The target is a bacterial ribonucleoside-diphosphate reductase, or possibly a single domain of it, and the binder is a 90-residue minibinder.

Target sequence: MHAIIYTKPNCPKCRLTDARLSMPHTTRLATDDDYTRFRAKGYQSMPVVQVYRGGTVVDEWSDLQVDSINRWNHA

Starting binder sequence: MFFEDMLDEFFRTQGMSPRQQKKIENLFLLMMKEMIDAQEEMEDAGGEEVKEAFAEIFEKFLKKLKKKGKLSESKIKALEKLFEEYLAEA

The site combines basic target residues (K13, R15, R20) with nonpolar ones (P12, L16, L64, V66) and the polar N70. The starting binder meets it mainly through helix 2, with a smaller contribution from helix 1. All structures and binding outcomes here are computed, not measured. Each trial mutates the best design so far and is compared with it.

## Trial 1: E25R/N26D/L29Q

All three mutations lie in binder helix 2. E25 forms a salt bridge with target R20, N26 rests on V66 and hydrogen-bonds to N70, and L29 lies against R20 and V66. The variant is predicted to leave the binder far less able to bind the target, and no reliable complex emerges. Charge repulsion at R20, altered hydrogen bonding at N70 and the loss of a nonpolar contact could each contribute.

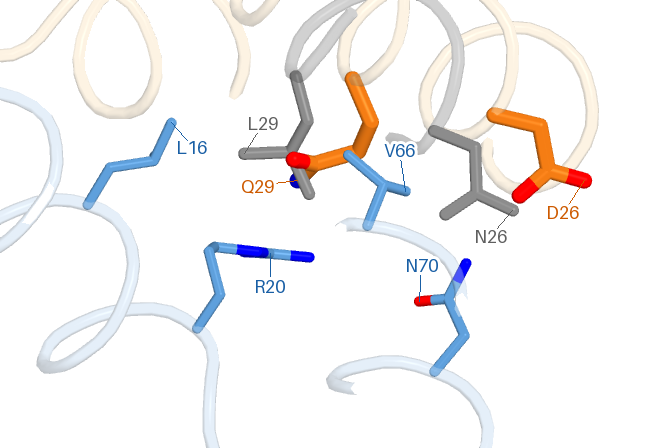
L29Q and N26D near target L16, R20, V66 and N70, with old side chains in gray, new ones in orange and target residues in blue. Here and below, any dashes link polar atoms that lie close in one sampled model; the description keeps to bonds found in a majority of the models.

## Trial 2: L7H/K33L/D37S

Binder L7, in helix 1, grazes target R20. In helix 2, K33 lies against L64 and D37 pairs with K13. The combined change is computed to hurt binding severely. The variant has no dependable placement on the target. Serine cannot replace the charge of D37, which is a plausible cost, but the three effects cannot be separated.

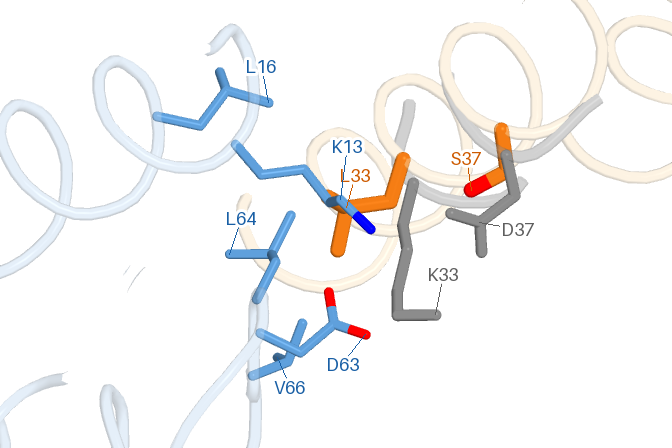
K33L and D37S, with the variant laid onto the earlier design's pose, near target K13, L16, D63, L64 and V66.

## Trial 3: E4G/E25R/K33R

Binder E4, in helix 1, forms a salt bridge with target R15 and contacts L16, while E25 pairs with R20 and K33 rests on L64. By prediction, this mutant should bind less avidly than the best design so far. Its position on the target is uncertain. Removing two acidic partners of target arginines probably matters, and glycine may also loosen helix 1.

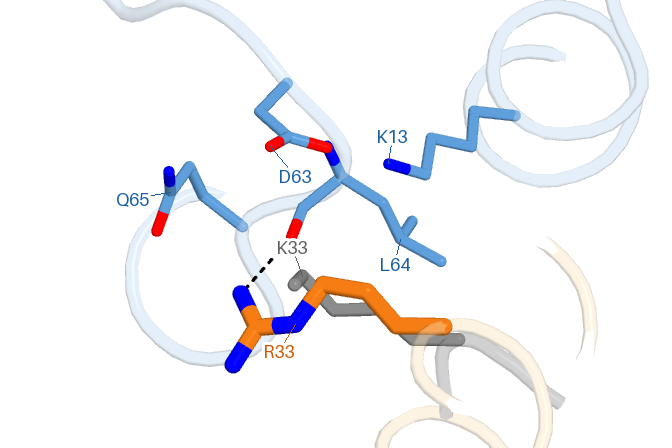
K33R near target K13, D63, L64 and Q65.

## Trial 4: E40L

Binder E40, in helix 2, makes only marginal contact with target K13. Given E40L, the binder is expected to bind much worse, and the model gives no trustworthy pose. So light a contact does not readily explain the size of the loss, although the glutamate may help attract the basic site at longer range.

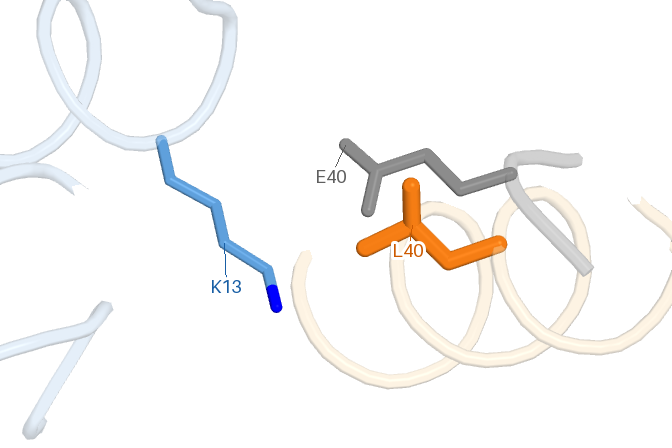
E40L beside target K13.

## Trial 5: L29I/L30M/E40Q

In binder helix 2, L29 contacts target R20 and V66, L30 also contacts V66, and E40 brushes K13. These mutations are predicted to render the binder less potent at binding, with no well-defined complex. Isoleucine and methionine remain nonpolar but may fit V66 differently. E40Q also removes the same charge as E40L, so the loss cannot be assigned to the leucine replacements.

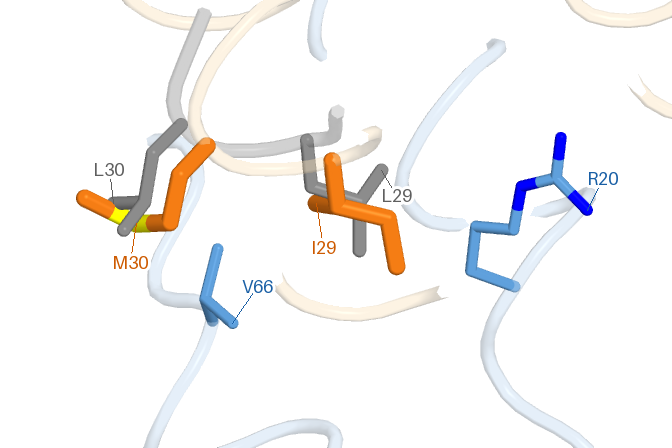
L29I and L30M near target R20 and V66.

## Trial 6: A45S

Binder A45 sits in a loop and has no persistent contact with the target. If A45S is introduced, the computed verdict for binding is essentially no change. Serine likewise stays clear of the target, consistent with a small substitution away from the interface. The starting binder remains the best design so far.

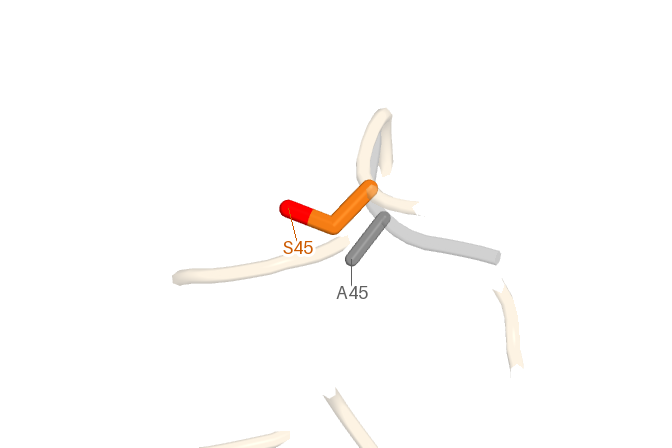
A45S, with no target residue close enough to be drawn.

## Trial 7: M32A

Binder M32, in helix 2, packs against target L16. The M32A variant is predicted to leave the binder better able to bind, and it becomes the best design so far. Alanine only skims L16, and E4 loses its contact with that residue, but new interactions appear elsewhere. Binder F2 rests on target R15, D8 forms a salt bridge with R20, and K22 contacts H74. Removing the long methionine may let the binder settle with its N-terminal region better engaged.

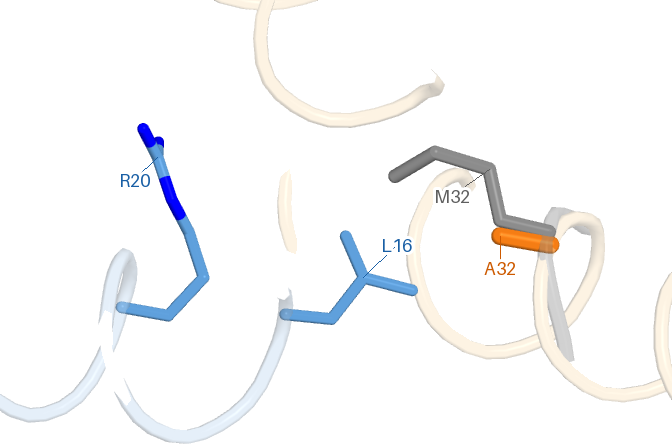
M32A near target L16 and R20.

## Trial 8: F3Y

In the M32A design, binder F3 in helix 1 lies against target L16. The F3Y change is modelled as hurting binding. Tyrosine touches R15 and L16 only lightly, and the contacts just gained by F2, D8 and K22 disappear. The added hydroxyl may be poorly accommodated in this nonpolar contact, shifting the binder as a whole.

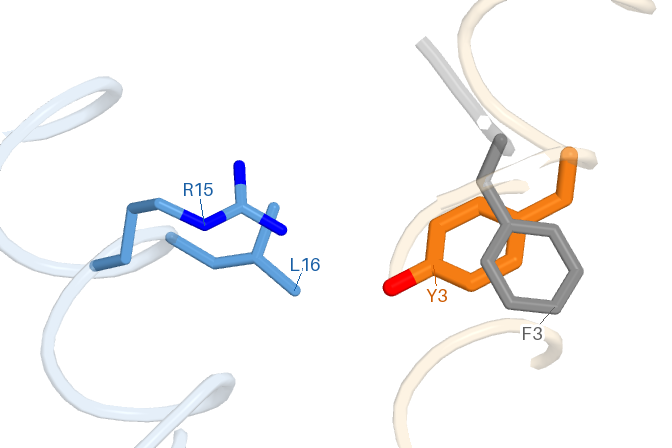
F3Y, with the old binder laid onto the new pose, near target R15 and L16.

## Trial 9: F3V/L7F/D37L

Binder F3 contacts target L16, L7 now rests on R20, and D37 pairs with K13. The triple mutant is expected to bind less avidly than the best design so far. Neither V3 nor F7 keeps a stable target contact, and L37 only brushes K13. Binder A32 now packs against L16, N26 leaves V66, and K33 is no longer close to the like-charged K13. The lost packing and salt bridge probably outweigh any gains, though no single mutation is isolated.

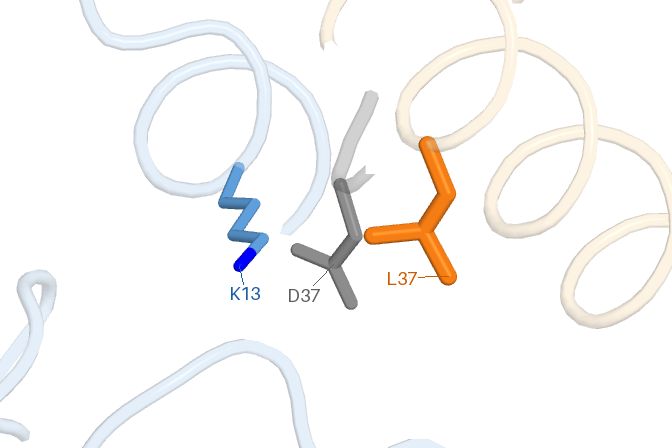
D37L beside target K13.

## Trial 10: E4D/K22R/A90Q

Binder E4 pairs with target R15 and contacts A19, K22 in helix 2 rests on H74, and the C-terminal A90 has no lasting target contact. Given these mutations, the binder is predicted to bind much better, and all three are carried forward with M32A.

D4 keeps the salt bridge and the A19 contact and also packs against R15, while neighboring D5 gains its own salt bridge to R15. R22 only grazes H74, and Q90 stays away from the target. The shorter acid may draw helix 1 closer to R15, but the gain can be credited only to the set.

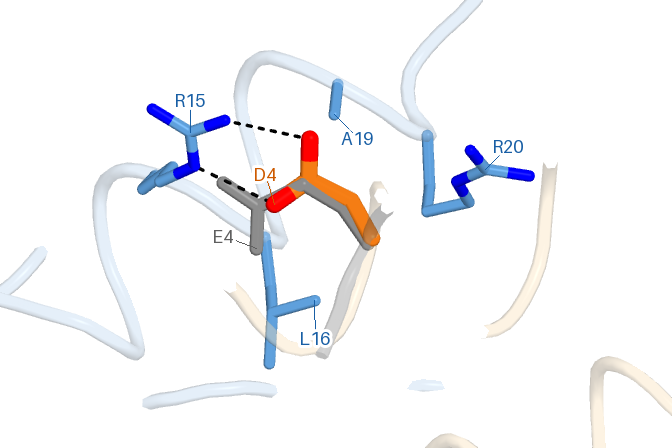
E4D near target R15, L16, A19 and R20.

## Trial 11: M1D/L7Y/D44G

Binder M1 and D44 are loop residues without consistent target contacts, and L7 lightly touches target R20 in the current design. In the model, these mutations render the binder far less potent at binding. Y7 packs against R20, D1 grazes R15, and G44 remains out of contact. However, F2 and D4 no longer pack against R15, and F3 leaves L16, which suggests that the N-terminal region is displaced.

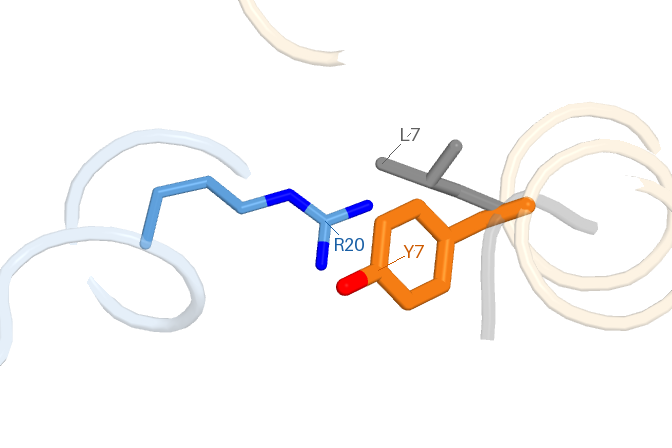
L7Y beside target R20.

## Trial 12: M1D

This trial replaces only binder M1, which has no regular partner on the target. If M1D is introduced, the predicted verdict is a large impairment of binding. D1 forms a salt bridge with target R15, but D4 gives up R15 and pairs with R20, and F2 also loses R15. The extra acid appears to compete for R15 and pull helix 1 into a poorer arrangement.

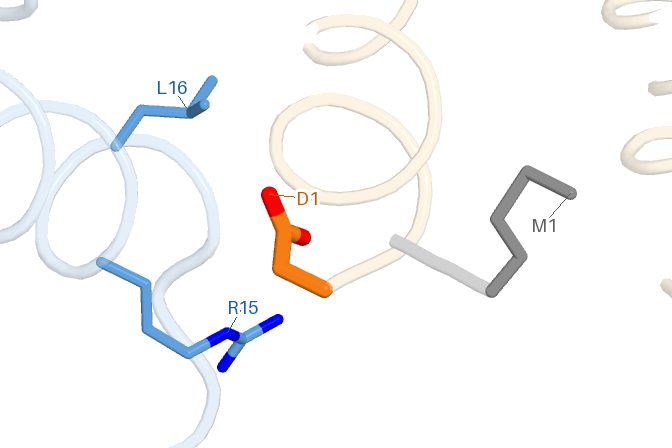
M1D, with the old binder laid onto the new pose, near target R15 and L16.

## Trial 13: L7Y

Here the only mutation is at binder L7, on the fringe of target R20. The L7Y variant is computed to leave the binder far less able to bind. Tyrosine makes only slight contact with R20, while F2 and D4 lose their packing on R15 and F3 loses L16. A bulky ring may disturb the seating of helix 1, consistent with the histidine and phenylalanine variants, although those carry other mutations. M1D and L7Y thus each suffice for a large predicted loss, leaving the effect of D44G unknown.

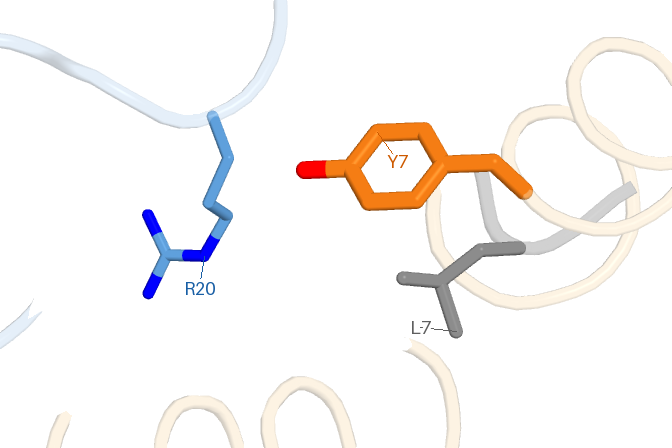
L7Y alone, beside target R20.

## Trial 14: E25I

Binder E25 in helix 2 forms a salt bridge with target R20. The E25I change is predicted to hurt binding. Isoleucine still packs against R20, and no other contacts change. This points to the negative charge as the useful feature, in agreement with the two variants containing E25R.

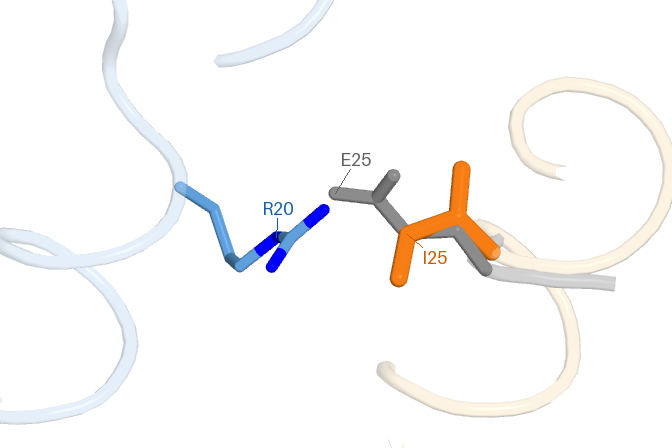
E25I beside target R20.

## Trial 15: D4T

Binder D4 packs against target R15 and A19 and forms a salt bridge with R15. According to the model, the D4T mutant should bind much less avidly than the best design so far. Threonine merely brushes L16. Binder F2 and D5 lose R15 and F3 loses L16, while M1 moves onto P12 and L16. An acid at position 4 therefore seems to hold the surrounding contacts in register.

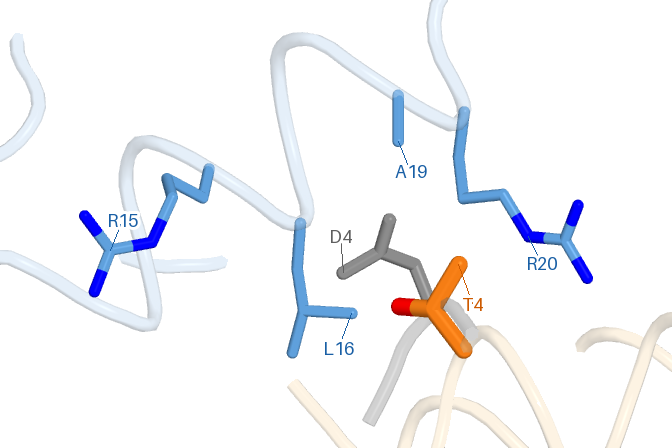
D4T near target R15, L16, A19 and R20.

## Trial 16: F2W

Binder F2, in the loop before helix 1, rests on target R15. Given F2W, the binder is expected to bind worse. Tryptophan keeps R15 and also reaches P12 and L16, with no contacts lost elsewhere. The contacts do not explain this outcome, but they show that touching more of the target need not improve the prediction.

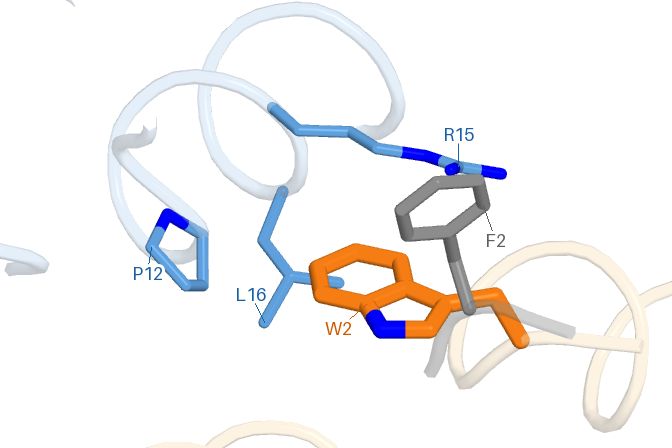
F2W near target P12, R15 and L16.

## Final design and target preferences

The best design overall is that of trial 10, carrying E4D/K22R/M32A/A90Q. It is predicted to bind far better than the starting binder, and its interface is modelled with confidence.

Final binder sequence: MFFDDMLDEFFRTQGMSPRQQRKIENLFLLMAKEMIDAQEEMEDAGGEEVKEAFAEIFEKFLKKLKKKGKLSESKIKALEKLFEEYLAEQ

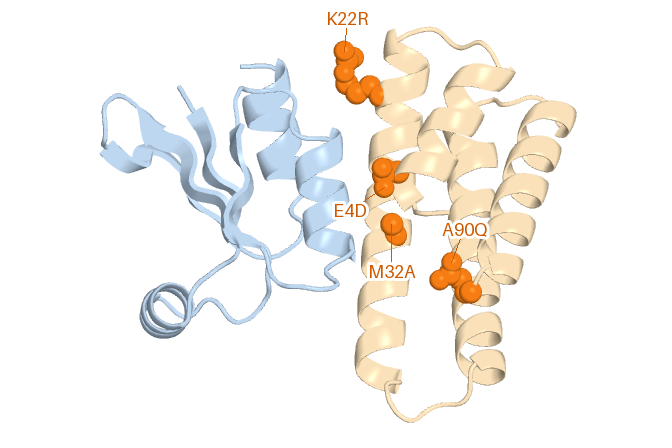
The final complex, with the target in pale blue, the binder in pale orange and side chains that differ from the start as orange spheres.

The predictions favor acidic binder residues placed against the target's basic side chains: D4 and D5 at R15, D8 and E25 at R20, and D37 at K13. Single mutations support the acids at positions 4 and 25, and also the peripheral E40.

Packing completes the interface, with binder F2 on target R15, F3 on L16, L29 on R20 and V66, L30 on V66, and I36 on P12 and K13. Binder N26 adds a hydrogen bond to N70, and K33 rests on L64. Most of these are tested only in combination or not at all. Two like-charge approaches remain, binder K33 near target K13 and binder D37 near target D63.

The predictions prefer phenylalanine at binder positions 2 and 3, leucine at 7, and a small alanine over methionine at 32. They disfavor larger rings at 2, 3 and 7, removal of the acids facing the basic site, and an extra acid at position 1 that may compete for R15.